# Fitting a nanobody to a WGR domain-containing protein

The surface this nanobody covers is mostly one face of a helix, with acidic side chains at one end, basic ones at the other and uncharged ones between. The target's N-terminal segment and a loop lie alongside. The target is a WGR domain-containing protein from Burkholderiales, and its sequence here may represent just one domain.

Target sequence: MNITSANALSVGKYLLSPLIKLTESGQYAASVSVRSGRGSGTHDRIFRFTPFFATREEATLYALTQGRSFVRQAT

Starting nanobody (VHH): EVQLVESGGGLVQPGRSLTLSCAASGFTISQYFNGWYRQAPGKQRELVAAILEDFTNNADSVKGRFTISRDNAKNSIYLQMNSLRPEDTALYYCAAHDPVQRNYSYWGQGTQVTVSS

A model of the two together, with the target as the first chain:
Amino acid sequence: MNITSANALSVGKYLLSPLIKLTESGQYAASVSVRSGRGSGTHDRIFRFTPFFATREEATLYALTQGRSFVRQAT
Amino acid sequence: EVQLVESGGGLVQPGRSLTLSCAASGFTISQYFNGWYRQAPGKQRELVAAILEDFTNNADSVKGRFTISRDNAKNSIYLQMNSLRPEDTALYYCAAHDPVQRNYSYWGQGTQVTVSS
């Protein structure tokens, strides 16, 4: 899959949204929002990861890969 | 012995295409965070494209023109470079980064790509 840094990704019934933050050190911190449900019954969890990355692109790949791994283990 | 070896660089005219290859030995490349990076003279090394599992992401400067891929059977990653421009001239490196221990990485020696009339 070719992923842009701004795009959310659907994995089964889950929506994965990368949350990438530029830190004061100039490195990127990665989190992922994992959303499930439809309409008014949505549920959202945010996972924060400890590694830092030199680029937004790398942080995005890590966030999405970890989020997908979580979804697959939970199912 | 762990090794990454790039190949496929050369001198090409603007608008042409090249495919870079990176063969890994001594480890399974698909278990690592893989990327192509480039460094032009006088500039810092920059990410070109990255792959982890089946996800890819490209730097904005090459989106729509470059595609990273991996062939697990050949333990290799590739960079397809289309619509080459003079500003793509650089030494291109492949790297494999441990997705758990981010400071543990393997790097190739690089392959030169020169885009000139």
């Amino acid at each position: 899959m070719n992923i842009t840094s701004a795009n959310a990704l659907s994995v089964g019934k889950y929506l994965l949204s990368p949350l990438i933050k530029l830190t004061e050190s100039g490195q990127y911190a990665a989190s992922v929002s994992v959303r499930s449900g439809r309409g008014s019954g949505t549920h959202d969890r945010i996972f924060r990861f400890t590694p830092f990355f030199a680029t937004r692109e790398e942080a995005t790949l890590y966030a999405l890969t970890q989020g997908r791994s979580f979804v697959r283990q939970a199912t | 012995e762990v090794q990454l070896v790039e190949s496929g660089g050369g001198l090409v005219q603007p608008g042409r295409s090249l495919t870079l290859s990176c063969a890994a030995s001594g480890f399974t490349i698909s278990q690592y965070f893989n990327g192509w990076y480039r460094q032009a003279p006088g500039k810092q090394r920059e990410l070109v494209a990255a792959i982890l599992e089946d996800f890819t992401n490209n730097a904005d400067s090459v989106k729509g023109r470059f595609t990273i891929s991996r062939d697990n059977a050949k333990n290799s990653i590739y960079l397809q470079m289309n619509s080459l421009r003079p500003e793509d001239t650089a030494l291109y490196y492949c790297a494999a980064h441990d997705p758990v221990q981010r400071n543990y990485s393997y790097w190739g020696q690089g392959t030169q790509v020169t885009v000139s009339s």

Every gain, loss or tie described here is a computational estimate rather than a measurement, and so is every structure. Residues are numbered sequentially along each chain, not by an antibody scheme. Each variant is made from the best design so far and compared with it.

## CDR2 along the helix

Q: Binder Asn57, in CDR2, hydrogen-bonds to the backbone of target Glu57 and rests against that residue and Leu61. Binder Pro99, in CDR3, grazes target Tyr62. What happens on mutating Asn57 to Tyr and Pro99 to Leu?

A: The variant is a poorer predicted binder. It cannot be placed reliably on the target, so contacts do not show which mutation is responsible.

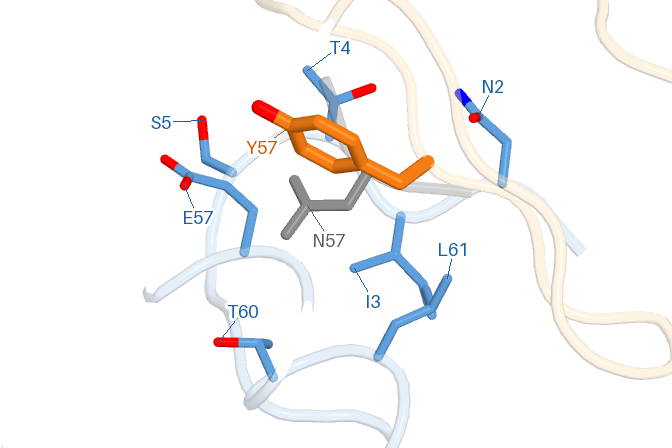
Asn57 to Tyr near target Glu57 and Leu61, with the old side chain gray, the new one orange and target residues blue. Only one of the repeated predictions is pictured each time, with dashes for its possible hydrogen bonds; the text follows the consensus of the predictions, so the two can differ.

Q: What about Asn57 to Trp alone, at the same spot beside target Glu57 and Leu61?

A: This is expected to reduce affinity, and again the binding position is uncertain. A bulky indole probably cannot reproduce the small amide's bond to the target backbone.

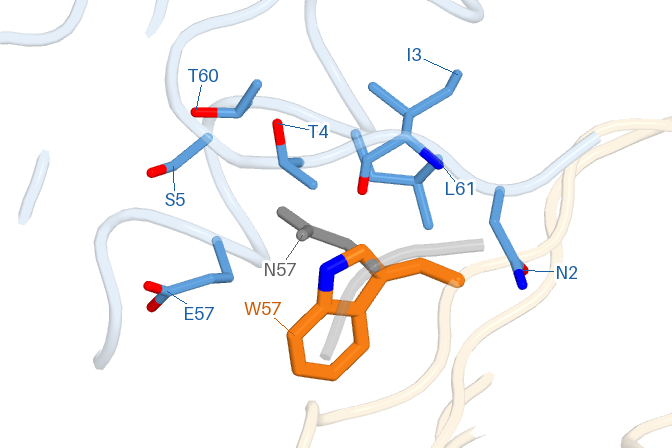
Asn57 to Trp near target Ile3, Glu57 and Leu61.

Q: Binder Leu52 lies against target Tyr62 and Thr65, while binder Phe55 sits among target Met1, Ile3, Leu9, Leu64, Thr65 and Arg68. How do Leu52 to Tyr and Phe55 to Val fare together?

A: They score far below the starting design, with no dependable model of the complex. Valine may be too short for that largely hydrophobic patch, although its effect is not isolated.

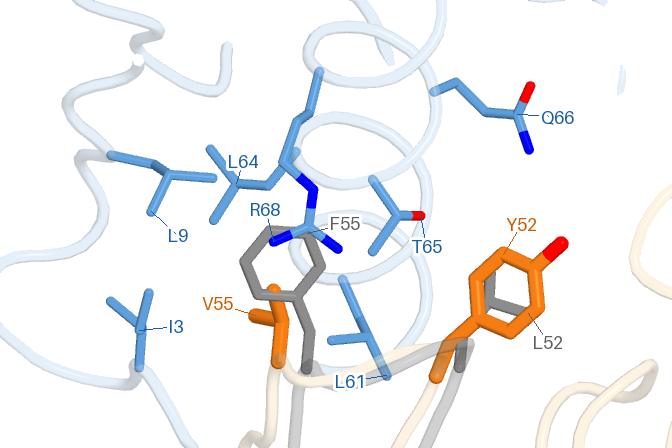
Phe55 to Val and Leu52 to Tyr near target Leu9, Leu64 and Thr65.

## CDR3 and CDR1 around target Glu58

Q: In the binder's CDR3, His97 only brushes target Glu58, and Tyr104 has no lasting contact. What follows from His97 to Ile with Tyr104 to Lys?

A: The pair is expected to enhance affinity, and both mutations are carried forward. Ile97 still just brushes the target and Lys104 has no steady partner, but binder Pro99 now settles against target Phe53 and Tyr62. The benefit may be indirect, through the shape of the loop.

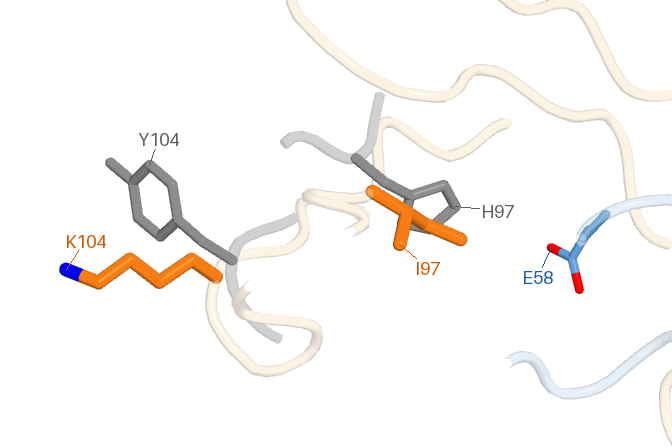
His97 to Ile and Tyr104 to Lys, shown with target Glu58.

Q: Binder Phe33, in CDR1, leans on target Glu58 and Leu61. Binder Thr56 pairs its backbone with those of target Met1 and Ile3. What do Phe33 to Tyr and Thr56 to Met do?

A: The predicted effect is strongly negative, and no reliable binding position emerges. Beta-branched threonine favors an extended backbone, so losing it might disturb the pairing, but the two mutations cannot be separated here.

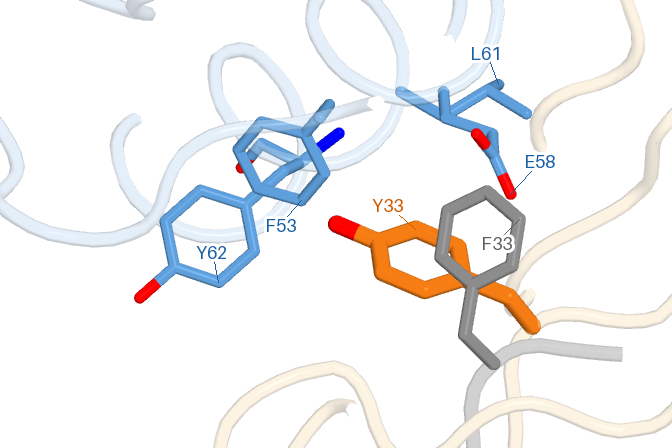
Phe33 to Tyr near target Glu58, Leu61 and Tyr62.

## CDR2 between the helix and the target's N terminus

Q: Binder Ile51 skims target Leu61, binder Leu52 now covers target Leu61, Tyr62 and Thr65, and binder Thr56 pairs with the N-terminal segment. What comes of Ile51 to Leu, Leu52 to Gly and Thr56 to Val?

A: The variant is predicted to bind much more weakly, and its placement is unresolved. Glycine removes a side chain from the helix face and valine lacks threonine's hydroxyl, either of which could matter.

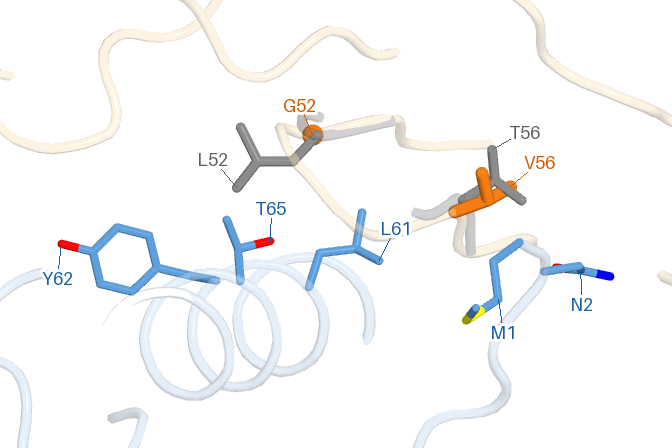
Leu52 to Gly and Thr56 to Val, laid onto the earlier design's pose near target Met1, Leu61 and Thr65.

Q: Binder Asn57 still bonds to the backbone of target Glu57 and touches Leu61. How does Asn57 to Tyr do by itself?

A: It scores below the best design so far. Tyr57 touches target Glu57 but gives up the backbone bond and the Leu61 contact, and binder Leu47 and Pro99 part from target Thr55 and Phe53, respectively. New hydrogen bonds from binder Thr56 and Asn58 to target Asn2 apparently do not compensate.

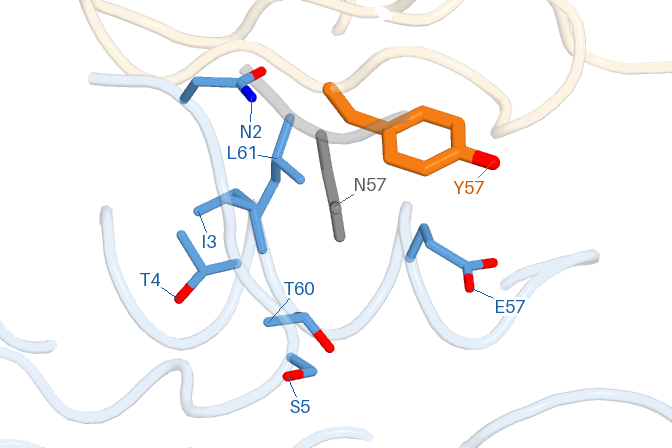
Asn57 to Tyr near target Asn2, Glu57 and Leu61.

Q: Binder Glu53 touches target Thr65 and forms a salt bridge with Arg68. Binder Phe55 occupies the hydrophobic patch, and binder Asn58 grazes target Asn2 and Glu57. What is the effect of Glu53 to Asp, Phe55 to Asp and Asn58 to Lys?

A: This is a far poorer predicted binder, without a trustworthy model of the complex. Burying a carboxylate among hydrophobic side chains is a likely cost, and the shorter acid at position 53 may reach the arginine less easily.

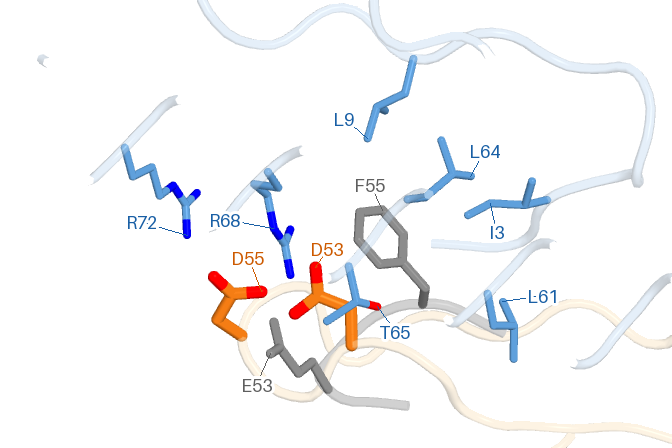
Phe55 to Asp and Glu53 to Asp, laid onto the earlier design's pose near target Leu9, Leu64 and Arg68.

Q: Binder Phe55 reaches target Met1, Ile3 and Leu9 on one side and Leu64, Thr65 and Arg68 on the other. What about Phe55 to Leu?

A: The variant is predicted to bind more tightly, so Leu55 is kept. It holds on to target Leu64, Thr65 and Arg68 but loses steady contact on the N-terminal side. Contacts alone do not explain the gain; perhaps leucine stays hydrophobic while fitting more easily than a rigid ring.

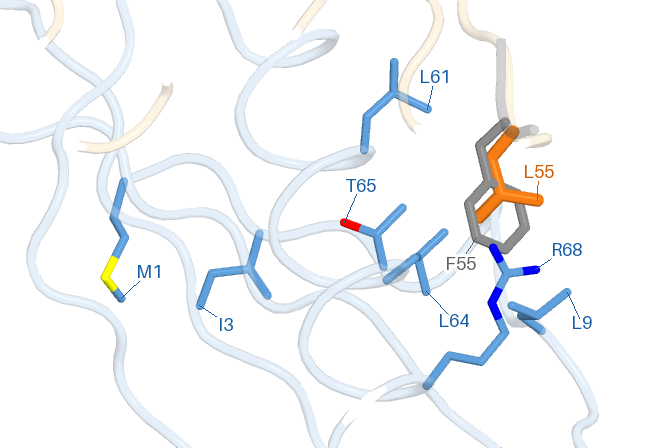
Phe55 to Leu among target Leu9, Leu64, Thr65 and Arg68.

Q: Binder Leu55 now lies on the helix, binder Asn57 keeps its backbone bond, and binder Pro99 rests on target Tyr62. How does a variant with Leu55 to Phe, Asn57 to His and Pro99 to Leu compare?

A: The predicted effect is negative. Phe55 recovers its earlier contacts and Leu99 reaches target Phe53, Glu58 and Tyr62, but His57 touches target Glu57 without bonding to it. Undoing Leu55 and losing that bond probably outweigh any benefit from the added contacts.

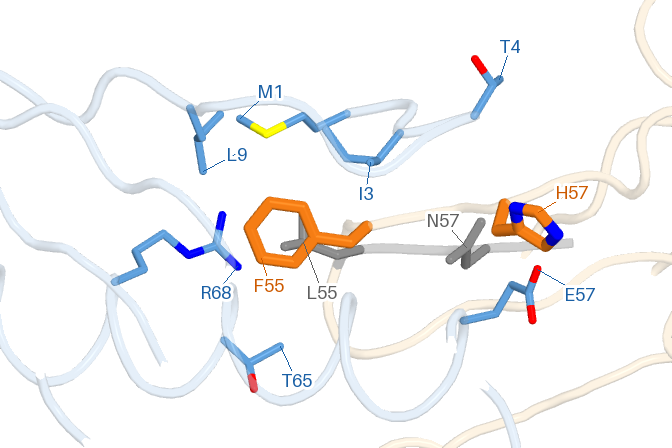
Leu55 to Phe and Asn57 to His near target Ile3, Glu57 and Arg68.

Q: Binder Phe33 contacts target Glu58 and Leu61, and binder Asp54 forms a salt bridge with target Arg68. In this design, binder Thr56 merely brushes target Leu61. What do Phe33 to Tyr, Asp54 to Gln and Thr56 to Arg bring?

A: They are expected to reduce affinity sharply, and the nanobody has no reliable placement. Removing an acid and adding a base plausibly makes CDR2 a worse match for the helix's basic end, though no single mutation can be blamed.

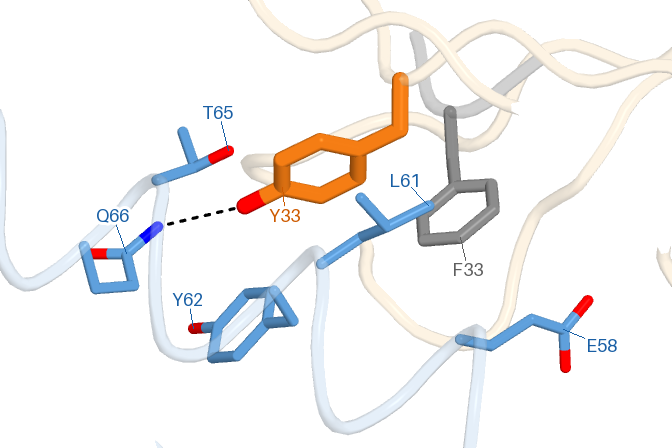
Phe33 to Tyr near target Leu61, Tyr62, Thr65 and Gln66.

Q: With binder Leu55 in place, what does Asn57 to Tyr do at its site against target Glu57 and Leu61?

A: Binding is predicted to be weaker. The bond to the target backbone disappears again, as does the hydrogen bond from binder framework residue Tyr37 to target Glu58. Binder Leu47 also leaves target Thr55, suggesting that the ring nudges the neighboring framework away.

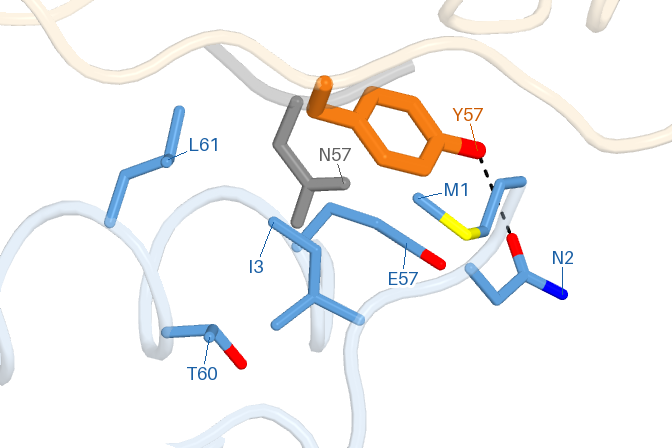
Asn57 to Tyr near target Glu57, Thr60 and Leu61.

## The CDR loops around the middle of the helix

Q: Binder Phe33 meets target Glu58 and Leu61, binder Leu55 meets target Leu64, Thr65 and Arg68, and binder Pro99 meets target Tyr62. What results from Phe33 to Val, Leu55 to Phe and Pro99 to Leu?

A: The variant scores far below the best design so far, and its contacts cannot be assigned with confidence. Valine may leave a gap over the helix, adding to the cost of reversing Leu55.

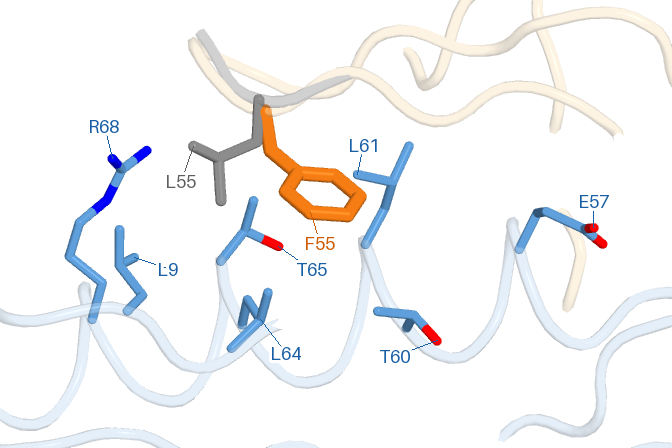
Leu55 to Phe, laid onto the earlier design's pose near target Leu9, Leu64 and Arg68.

Q: Binder Gln31, in CDR1, has no consistent partner on the target. Does Gln31 to Asn matter?

A: Predicted affinity is about unchanged, and the mutation is not kept. The shorter amide finds no partner either, which probably explains the tie.

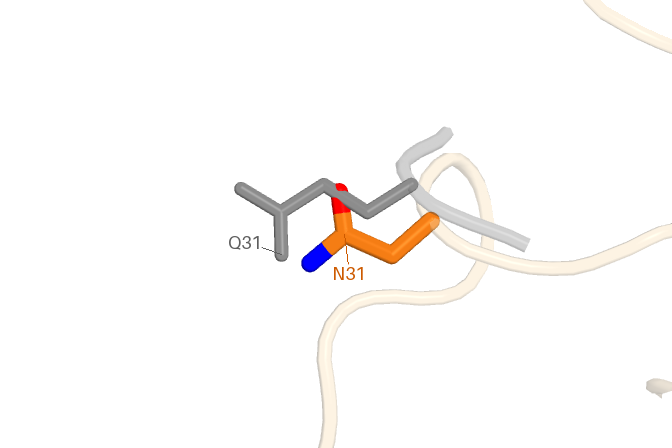
Gln31 to Asn, with no target residue close enough to be drawn.

Q: Binder Phe33, Leu52 and Pro99 between them cover target Glu58, Leu61, Tyr62 and Thr65. What happens with Phe33 to Tyr, Leu52 to Trp and Pro99 to Phe?

A: This is a far better predicted binder, and all three mutations are carried forward. Tyr33 lies along target Leu61, Tyr62 and Thr65 and hydrogen-bonds to Thr65 and Gln66. Trp52 rests on target Thr65, while Phe99 spans target Pro51, Phe53, Glu58 and Tyr62. Binder Glu53 also gains a salt bridge to target Arg72, although some CDR2 packing on the helix is lost.

The new hydroxyl seems to suit the helix's polar side chains, and the ring at 99 the aromatic patch beside them. Credit belongs to the combination, since Tyr33 also appears in earlier variants that fare badly, both of which replace binder Thr56.

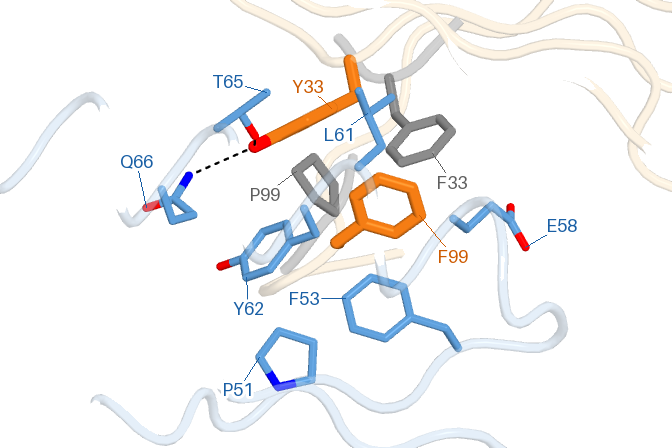
Phe33 to Tyr and Pro99 to Phe near target Phe53, Tyr62, Thr65 and Gln66.

Q: Binder Thr28 makes no lasting contact, binder Trp52 rests on target Thr65, and binder Asn57 touches target Ile3 while bonding to Glu57. How do Thr28 to Ala, Trp52 to Leu and Asn57 to Tyr fare?

A: The predicted effect is large and negative. Ala28 stays clear of the target, and Tyr57 forfeits the backbone bond. Leu52 touches target Leu61 and Thr65, but binder Tyr33 trades target Tyr62 and Thr65 for Glu58. Both disturbances probably contribute.

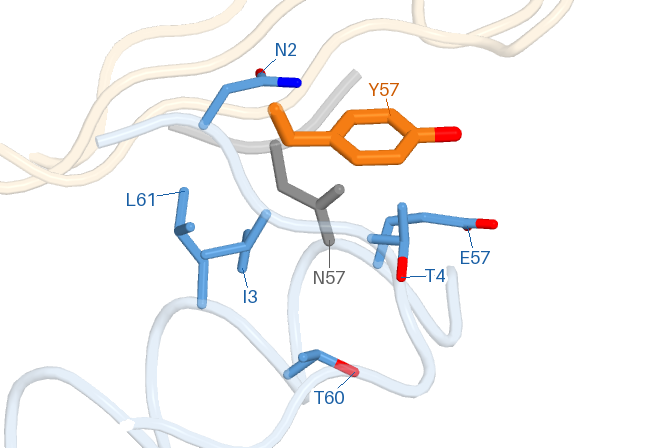
Asn57 to Tyr near target Ile3, Glu57 and Leu61.

Q: Binder Trp52 contacts target Thr65, binder Val100 skims target Pro51 and Tyr62, and binder Arg102 hydrogen-bonds to the backbone of target Phe52. What about Trp52 to Tyr, Val100 to Tyr and Arg102 to Met?

A: The variant scores about level with the best design so far and is not adopted. Tyr52 keeps the contact with target Thr65, and Tyr100 grazes target Thr50 and Pro51. Met102 has no steady partner, and binder Phe99 loses target Pro51. Another aromatic residue apparently serves at 52, and the arginine's bond seems dispensable, unless opposing effects cancel.

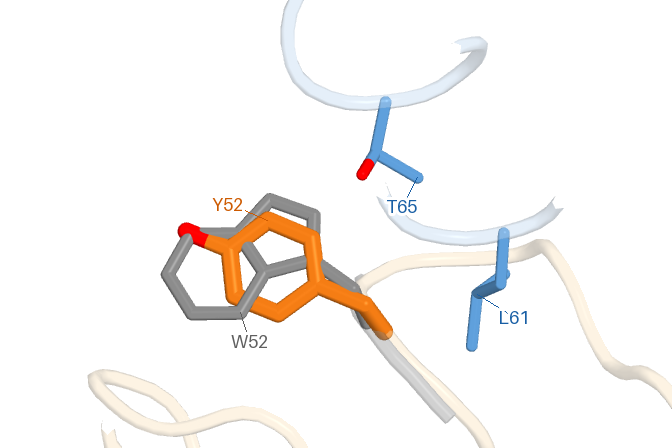
Trp52 to Tyr beside target Leu61 and Thr65.

Q: With binder Trp52 on target Thr65, and binder Phe99 across target Pro51, Phe53, Glu58 and Tyr62, what do Trp52 to Leu and Phe99 to Leu do?

A: They are expected to reduce affinity greatly. The nanobody shifts on the target, Leu99 misses target Pro51, and Leu52 adds target Leu61. Binder Tyr33 again loses target Tyr62 and Thr65. Because this happens in both variants that restore Leu52, a ring at 52 may help hold Tyr33 in position.

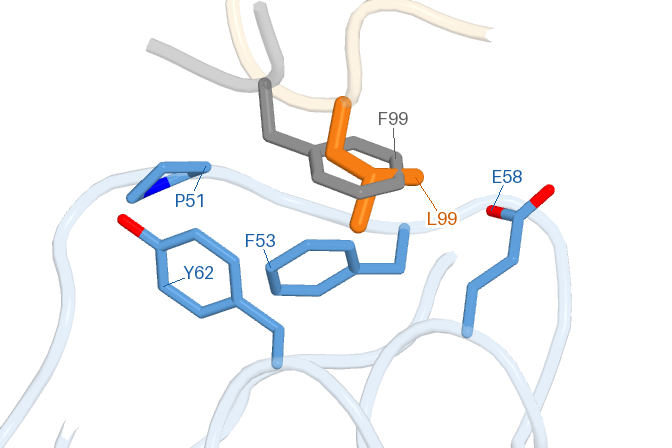
Phe99 to Leu near target Pro51, Phe53, Glu58 and Tyr62.

Q: Binder Tyr33 bonds to target Thr65 and Gln66, and binder Phe99 covers the aromatic patch. What follows from Tyr33 to Leu and Phe99 to Leu?

A: The variant is predicted to bind far more weakly. Leu33 touches target Glu58 and Leu61 but has no hydroxyl to offer, and Leu99 retains only target Phe53 and Tyr62. The salt bridge from binder Glu53 to target Arg72 also goes. Hydrophobic character alone seems insufficient for this pair of positions.

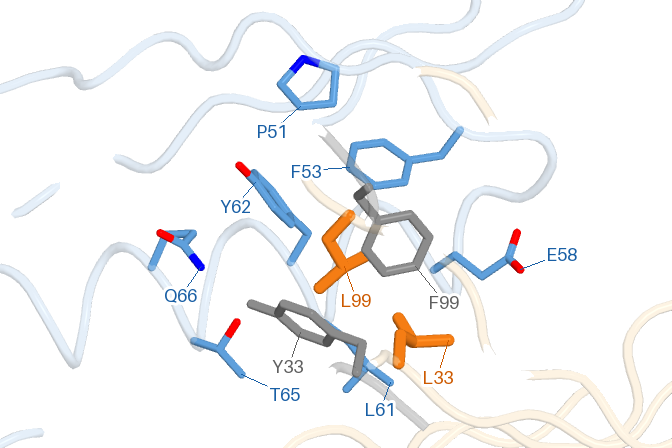
Phe99 to Leu and Tyr33 to Leu near target Phe53, Tyr62, Thr65 and Gln66.

## The whole interface

The best design overall is the variant that introduces Phe33 to Tyr, Leu52 to Trp and Pro99 to Phe, on top of His97 to Ile, Tyr104 to Lys and Phe55 to Leu. It is a far better predicted binder than the starting nanobody, and its interface is modelled with confidence.

Final sequence: EVQLVESGGGLVQPGRSLTLSCAASGFTISQYYNGWYRQAPGKQRELVAAIWEDLTNNADSVKGRFTISRDNAKNSIYLQMNSLRPEDTALYYCAAIDFVQRNKSYWGQGTQVTVSS

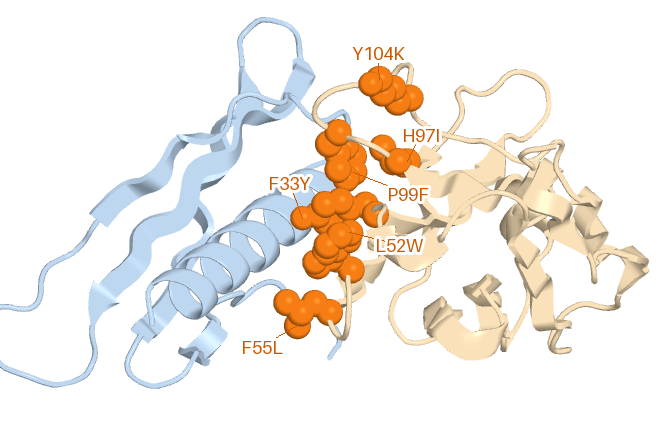
The final complex, with the target pale blue, the binder pale orange and side chains that differ from the start as orange spheres.

At the middle of the helix, the predictions favor a set of aromatic binder residues: Tyr33 to hydrogen-bond with target Thr65 and Gln66, Trp or possibly Tyr at 52 over target Thr65, and Phe99 against target Pro51, Phe53 and Tyr62. Binder Ile97 and Lys104 are favored as a pair, despite little direct contact.

In CDR2, they favor leucine at 55 for the hydrophobic patch and asparagine at 57 for the backbone of target Glu57. The best model also keeps binder Glu53 and Asp54 facing the helix's basic end, binder Thr56 paired with the target's N-terminal segment, and framework Tyr37 and Leu47 against target Glu58, though none of these is tested alone.

The predictions argue most directly against an aromatic ring at binder position 57. On the evidence of combined mutations, they also disfavor valine or aspartate at 55, replacing Thr56, and exchanging the rings at 33, 52 and 99 for smaller aliphatic side chains.